# Editing a minibinder against a HicB family antitoxin

A tryptophan, the only one in the target sequence, sat in a helix at the binding site, close to an isoleucine and a methionine and bordered by strands and polar loops. The target was a Lactiplantibacillus HicB family antitoxin from a type II toxin-antitoxin system, and the binder was a helical miniprotein of 63 residues.

Target sequence: MLVSYPALFYYDSSESVPFFITFPDFKNSSTQGKNVTDAMAMATDWLGINGADYLENGHMIPAPSALAVISLKQNNPYPNDLHYDSEQSFKSMVLVDLEAYLNGKTKVQKKLSQFRSR

Starting binder: SKTDDRLRFLYLRAKREGVPLPPGDPVDVVRAILNSVPGFDFDKDVSSMTADELLDLIERAAA

The two are predicted to dock like this:
Amino acid sequence: MLVSYPALFYYDSSESVPFFITFPDFKNSSTQGKNVTDAMAMATDWLGINGADYLENGHMIPAPSALAVISLKQNNPYPNDLHYDSEQSFKSMVLVDLEAYLNGKTKVQKKLSQFRSR
Amino acid sequence: SKTDDRLRFLYLRAKREGVPLPPGDPVDVVRAILNSVPGFDFDKDVSSMTADELLDLIERAAA
Repeated sequence: MLVSYPALFYYDSSESVPFFITFPDFKNSSTQGKNVTDAMAMATDWLGINGADYLENGHMIPAPSALAVISLKQNNPYPNDLHYDSEQSFKSMVLVDLEAYLNGKTKVQKKLSQFRSR
Repeated sequence: SKTDDRLRFLYLRAKREGVPLPPGDPVDVVRAILNSVPGFDFDKDVSSMTADELLDLIERAAA
């Protein structure tokens, strides 16, 4: 089952892991990334894990917002704690196959990612 | 909070990977596990470590 959701990629160079990622359609969404490529991979992983959790518990997954209606400023979930450089921050749609995450498949994906990073 | 949401995600990841986790609130459980790690400074290390690195600590501490 392919799904896509908009995500916000907040960049802060003062953090050792500089990208903080949120999904406006989900409550309590948070993950991090070292660079753009890693942040996109972490966003996919977050969405896959949480989307699969909704399905496995019989819950309705939130409807995705259009990318055009969200913004870094308007949808900042932690405006007092989440600071960012608007020039290096961005928004993007994130695509995931939820079937790949059903029944704890994230362990296999994590091992392959760790292998490739060496 | 930002940190609480990160800990909640770590709990969900650990549980899905079969890590034995004690009963309780997900945020409180993960915070207690990480604070049990020798030399772990929660306020500094949580913000400076990736979800994968934190999960590895949780897995070892819970084993």

Every structure and outcome here reflects a computed view of the interface, and none was measured in a lab.

The binder's first helix supplied most of the starting contacts, with S48 and T50 forming a smaller patch. Each mutant was compared with the incumbent, meaning the best design up to that point.

## D5H + F9I

With D5H + F9I present, the binder's hold on the target was predicted to loosen sharply. In the first helix, D5 had rested against target N28 and hydrogen-bonded to target S30 and Y78, while F9 had lain against target W46 and I49. The mutant could not be placed reliably, and the loss could not be assigned to either edit.

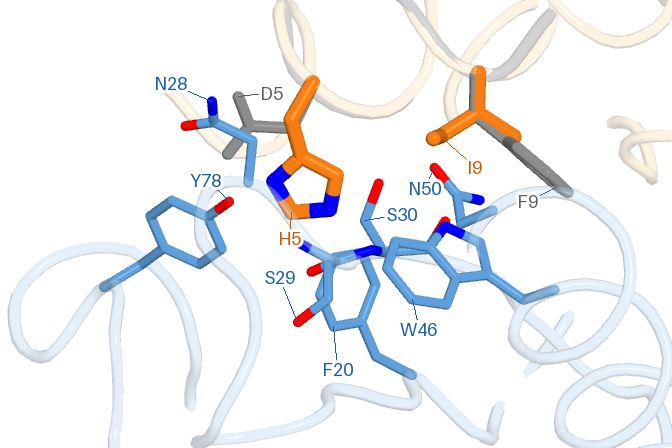
D5H + F9I laid onto the incumbent's pose, with old side chains in gray, new ones in orange and target residues, including S30, W46 and Y78, in blue. Each close-up shows one of several predicted models, with close polar atoms joined by dashes; the description keeps to bonds found in a majority of the models.

## F9S

Predicted affinity following F9S turned out far lower. No dependable pose emerged, but the old contacts suggested a cause. A phenylalanine ring can cover the oily surface of target W46 and I49, whereas a small, polar serine would probably leave it exposed.

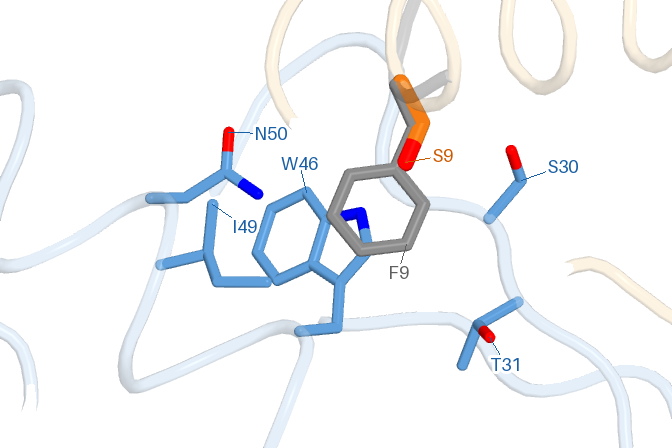
F9S laid onto the incumbent's pose, near target T31, W46 and I49.

## R8Y

Edited by R8Y, the binder was expected to bind less strongly. R8, also in the first helix, had only grazed target N28, and the mutant's placement was uncertain. So faint a contact did not explain the loss.

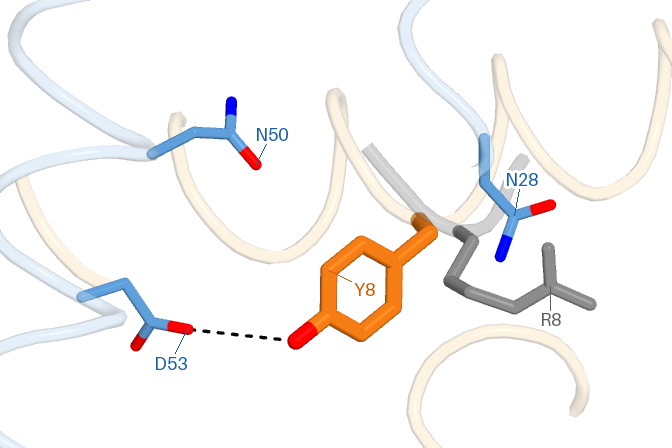
R8Y with target N28, N50 and D53.

## R16I

What R16I did to modelled binding was weaken it. Farther along the first helix, R16 had formed a salt bridge with target E56 and a hydrogen bond to the backbone of target Y101. The mutant had no trustworthy pose, but a short, branched isoleucine may have lacked the reach to engage this edge of the site.

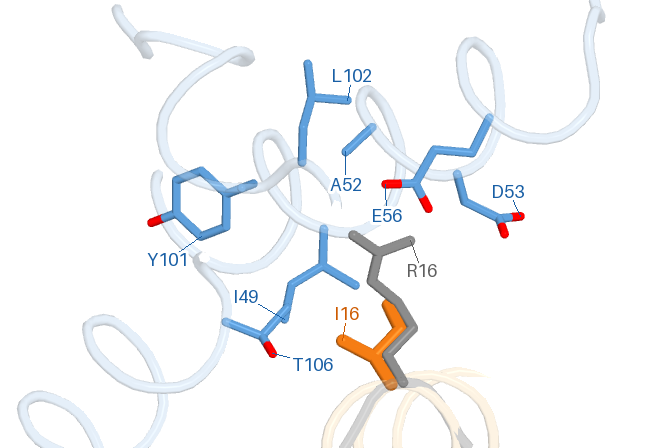
R16I with target I49, E56 and Y101.

## D5P + D56E

The mutant D5P + D56E was classed as reducing predicted affinity, and its position on the target was unresolved. Proline cannot reproduce the hydrogen bond from D5 to target Y78 and can disturb a helix. That made it the likelier culprit, since D56, in the binder's fourth helix, had merely brushed target Q114, but the edits were not separated.

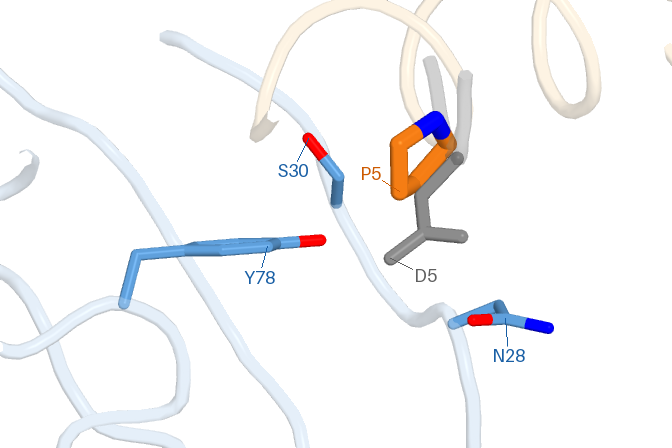
D5P with target N28, S30 and Y78.

## D5N

With D5N in place, the binder's grip was predicted to hold about steady. Asparagine kept the contact with target N28 and the hydrogen bond to target Y78, although backbone hydrogen bonds from binder positions 5 and 6 to target S30 disappeared. Shape and hydrogen bonding apparently mattered more here than negative charge. The starting design remained the incumbent.

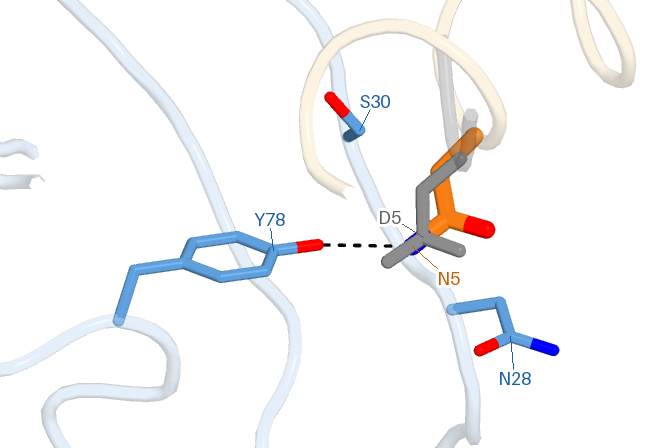
D5N with target N28, S30 and Y78.

## K2P + S48A

Computed affinity after K2P + S48A came out far lower. K2, at the start of the first helix, had leaned on target F20 and Y78, and S48, in the third, had made a backbone hydrogen bond to target S16. Either edit might have altered the local backbone, but without a credible pose the cause stayed open.

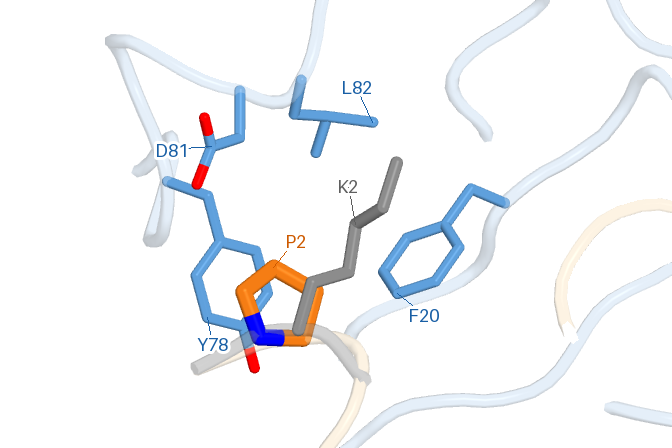
K2P laid onto the incumbent's pose, near target F20, Y78, D81 and L82.

## E17H + M49K

Once edited by E17H + M49K, the binder was expected to bind far more strongly. E17, in the first helix, had hardly reached target T106 and K110, whereas histidine settled against T106. In a binder loop, M49 had skimmed target V17 and Q32, and its replacement made a backbone hydrogen bond to Q32.

Elsewhere, binder S1 and K2 gained hydrogen bonds to target Y78 and D81 respectively, and F9 reached target D45. Binder L12 left target D53, and binder T50 left target V17. Such scattered changes suggested that the whole binder had resettled, though neither edit could take sole credit. Both were carried forward in the new incumbent.

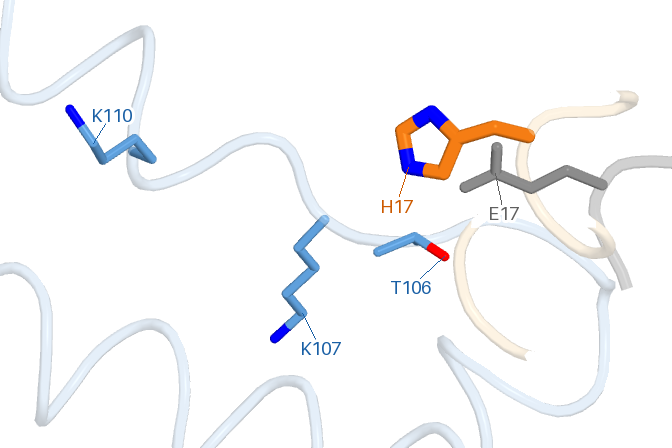
E17H with target T106, K107 and K110.

## R16H

What R16H did to predicted binding was leave it much as it was. Histidine gave up the hydrogen bond to the backbone of target Y101, but lay against that residue and still touched target I49. Ring packing may have made up for the lost bond. The edit was not kept.

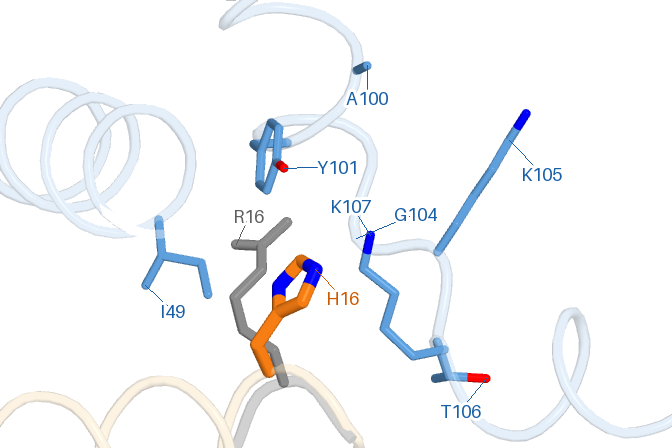
R16H with target I49, Y101 and G104.

## R13W

The R13W mutant was classed as greatly reducing computed affinity. In the incumbent's first helix, R13 had stretched across target M42 and I49 and formed a salt bridge with target D45. Tryptophan preserved the nonpolar contacts but lost the bridge, and binder F9 shifted from target D45 to M42. The likely lesson was that this spot needed both parts of arginine, its greasy stem and its charged tip.

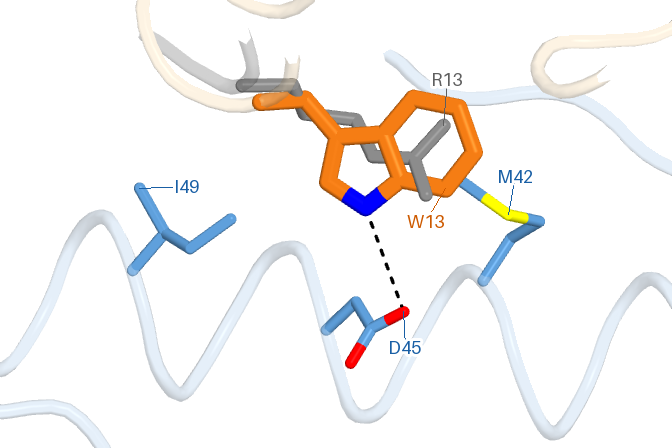
R13W with target M42, D45 and I49.

## K2F + H17Q

With K2F + H17Q present, the modelled hold on the target loosened greatly. Phenylalanine still met target F20, Y78 and L82, but lacked the salt bridge and hydrogen bond that K2 had made with target D81. Glutamine only brushed target T106 and K107, where H17 had sat against T106, and binder R13 slipped off target I49. Either edit, or both, could have been responsible.

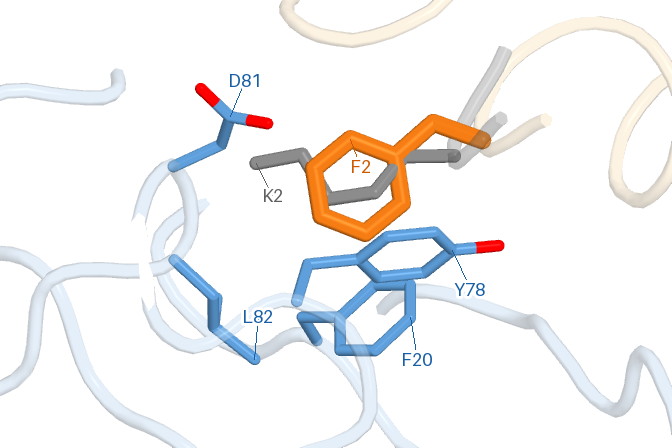
K2F with target F20, Y78, D81 and L82.

## R6I

Predicted affinity following R6I turned out higher. R6, in the first helix, had touched target F20 and Q32 and made a backbone hydrogen bond to target S30. Isoleucine lost that bond but nestled against target F20, S30, T31 and Q32, while binder D5 gained contact with target S29 and S30, including a hydrogen bond to the latter. A compact hydrophobic side chain probably let the helix fit more closely against the strands. R6I joined E17H + M49K in the incumbent.

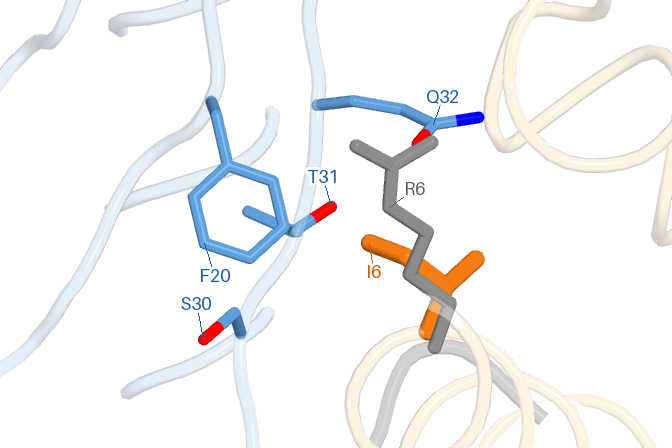
R6I with target F20, S30, T31 and Q32.

## R16H + S47R

Edited by R16H + S47R, the binder was expected to bind about as strongly as before. Histidine stayed against target I49 and Y101 without arginine's hydrogen bonds to the backbone of target Y101 and G104. In the binder's third helix, position 47 traded a hydrogen bond with target E15 for one with target Q32 and contact with target F20. These and other shifts seemed to cancel, and the incumbent stood.

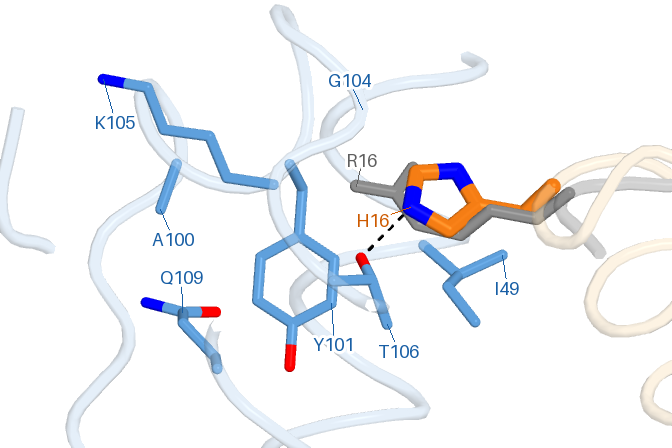
R16H with target I49, Y101, G104 and K105.

## R16E

The effect of R16E on computed binding was to weaken it. Glutamate lost the packing against target I49 and Y101 and the hydrogen bonds to the target backbone, leaving a glancing contact with target K105. A carboxylate cannot donate hydrogen bonds to backbone carbonyls and covers nonpolar surface poorly, which plausibly explained the loss.

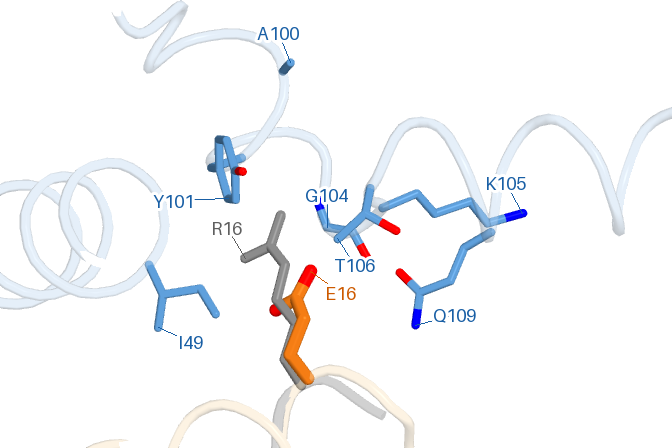
R16E with target I49, Y101, G104 and K105.

## R8Q

The R8Q mutant was classed as neutral for predicted affinity. R8 had by now acquired a hydrogen bond to the backbone of target N28, a residue that glutamine scarcely reached. Binder D5 picked up its own hydrogen bond to N28, perhaps compensating. The edit was not carried forward.

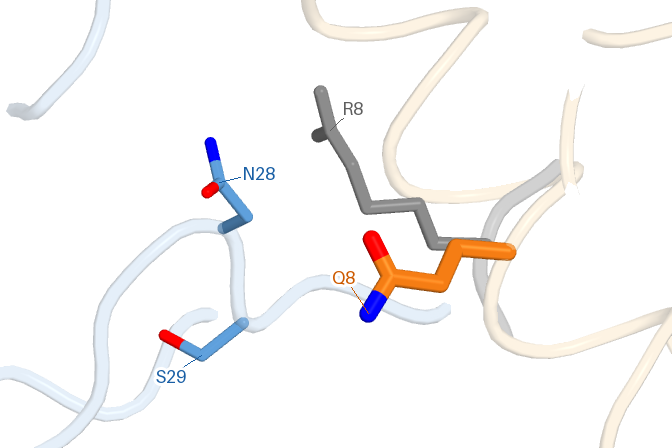
R8Q with target N28 and S29.

## K2P + R16Y

With K2P + R16Y in place, the binder's hold was predicted to stay about the same. Proline still met target F20 and Y78 but lost target D81 and L82. Tyrosine lay against target I49, Y101 and G104, another ring apparently standing in for arginine's hydrogen bonds.

Proline is often tolerated at the start of a helix, and its acceptance here cast suspicion on S48A in the earlier pair, although the surrounding design had since changed. The incumbent was retained.

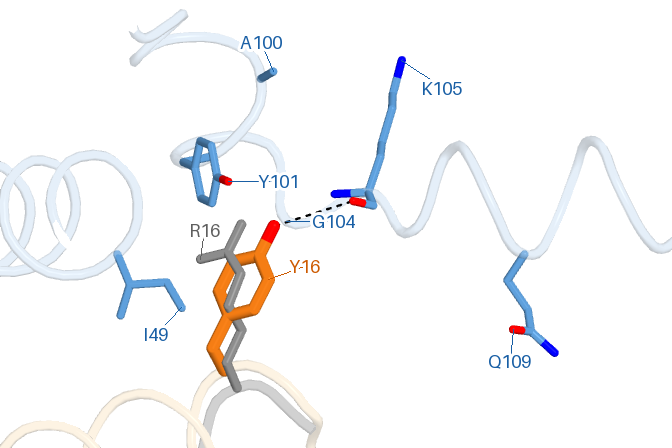
R16Y with target I49, Y101 and G104.

## K49M

Modelled affinity following K49M turned out essentially unchanged. The restored methionine kept the backbone hydrogen bond to target Q32, so that bond did not require lysine. This hinted that E17H had driven the earlier gain, though the reversal was made with R6I already present. The incumbent kept K49.

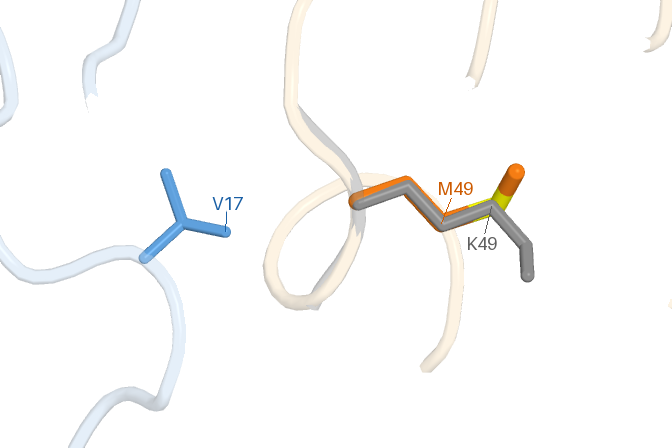
K49M with target V17.

## R8M + F9R

Edited by R8M + F9R, the binder was expected to bind far less strongly. R8 had bonded to target N28, and F9 had been seated among target T31, D45, W46 and I49. No reliable pose was found. Placing a charge on that largely hydrophobic patch was the probable cause, in keeping with F9S, but R8M may have contributed.

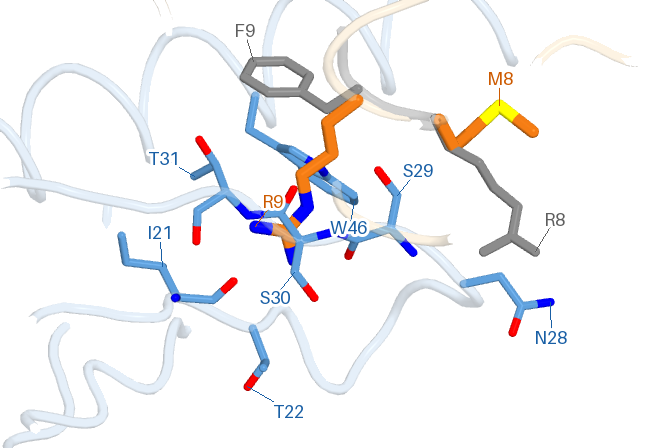
R8M + F9R laid onto the incumbent's pose, near target N28, T31 and W46.

## R16H with I6 present

R16H left predicted binding about where it was. Histidine again preserved contact with target I49 and Y101 while giving up arginine's hydrogen bonds. Binder R13 gained contact with target M42, and binder S47 lost its bond to target E15. Packing by a ring again seemed sufficient, but the edit was not adopted.

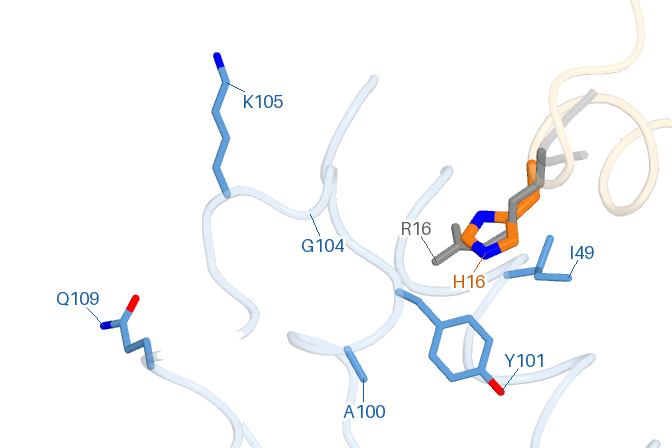
R16H with target I49, A100, Y101 and G104.

## The resulting design

The best design overall carried R6I + E17H + M49K. It was predicted to bind far better than the start, and its interface was modelled with confidence.

Final binder: SKTDDILRFLYLRAKRHGVPLPPGDPVDVVRAILNSVPGFDFDKDVSSKTADELLDLIERAAA

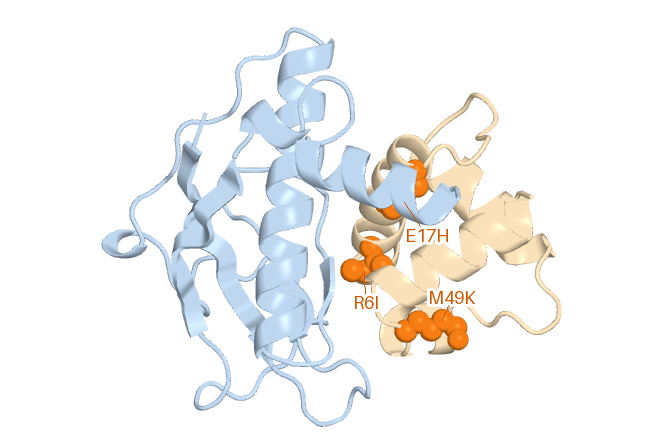
The whole final complex, with the target in pale blue, the binder in pale orange and the side chains changed by R6I + E17H + M49K as orange spheres.

## What this target wants from a binder

The predictions favored a first helix with a hydrophobic center: phenylalanine at binder position 9 against target W46 and I49, and isoleucine at position 6 against target F20 and the stretch from S30 to Q32. Around it, they favored arginine at position 13 to pair with target D45, and aspartate or asparagine at position 5 to hydrogen-bond with target Y78.

The edges allowed more choice. Binder position 16 suited arginine or a ring able to reach target I49 and Y101, and position 8 accepted arginine or glutamine. Lysine at position 2 covered target F20 and Y78, as did proline in one pairing. Histidine at position 17, against target T106, looked worth keeping, although it was never tested alone. Binder V46, S48 and K49 added backbone hydrogen bonds to target Q32 and S16, with methionine serving equally at position 49.

The predictions disfavored serine at binder position 9 and tryptophan at 13 most clearly, followed by tyrosine at 8 and isoleucine or glutamate at 16. The pairs D5P + D56E, K2P + S48A and K2F + H17Q also lost ground, and every mutant that gave up F9 was predicted to bind far more weakly.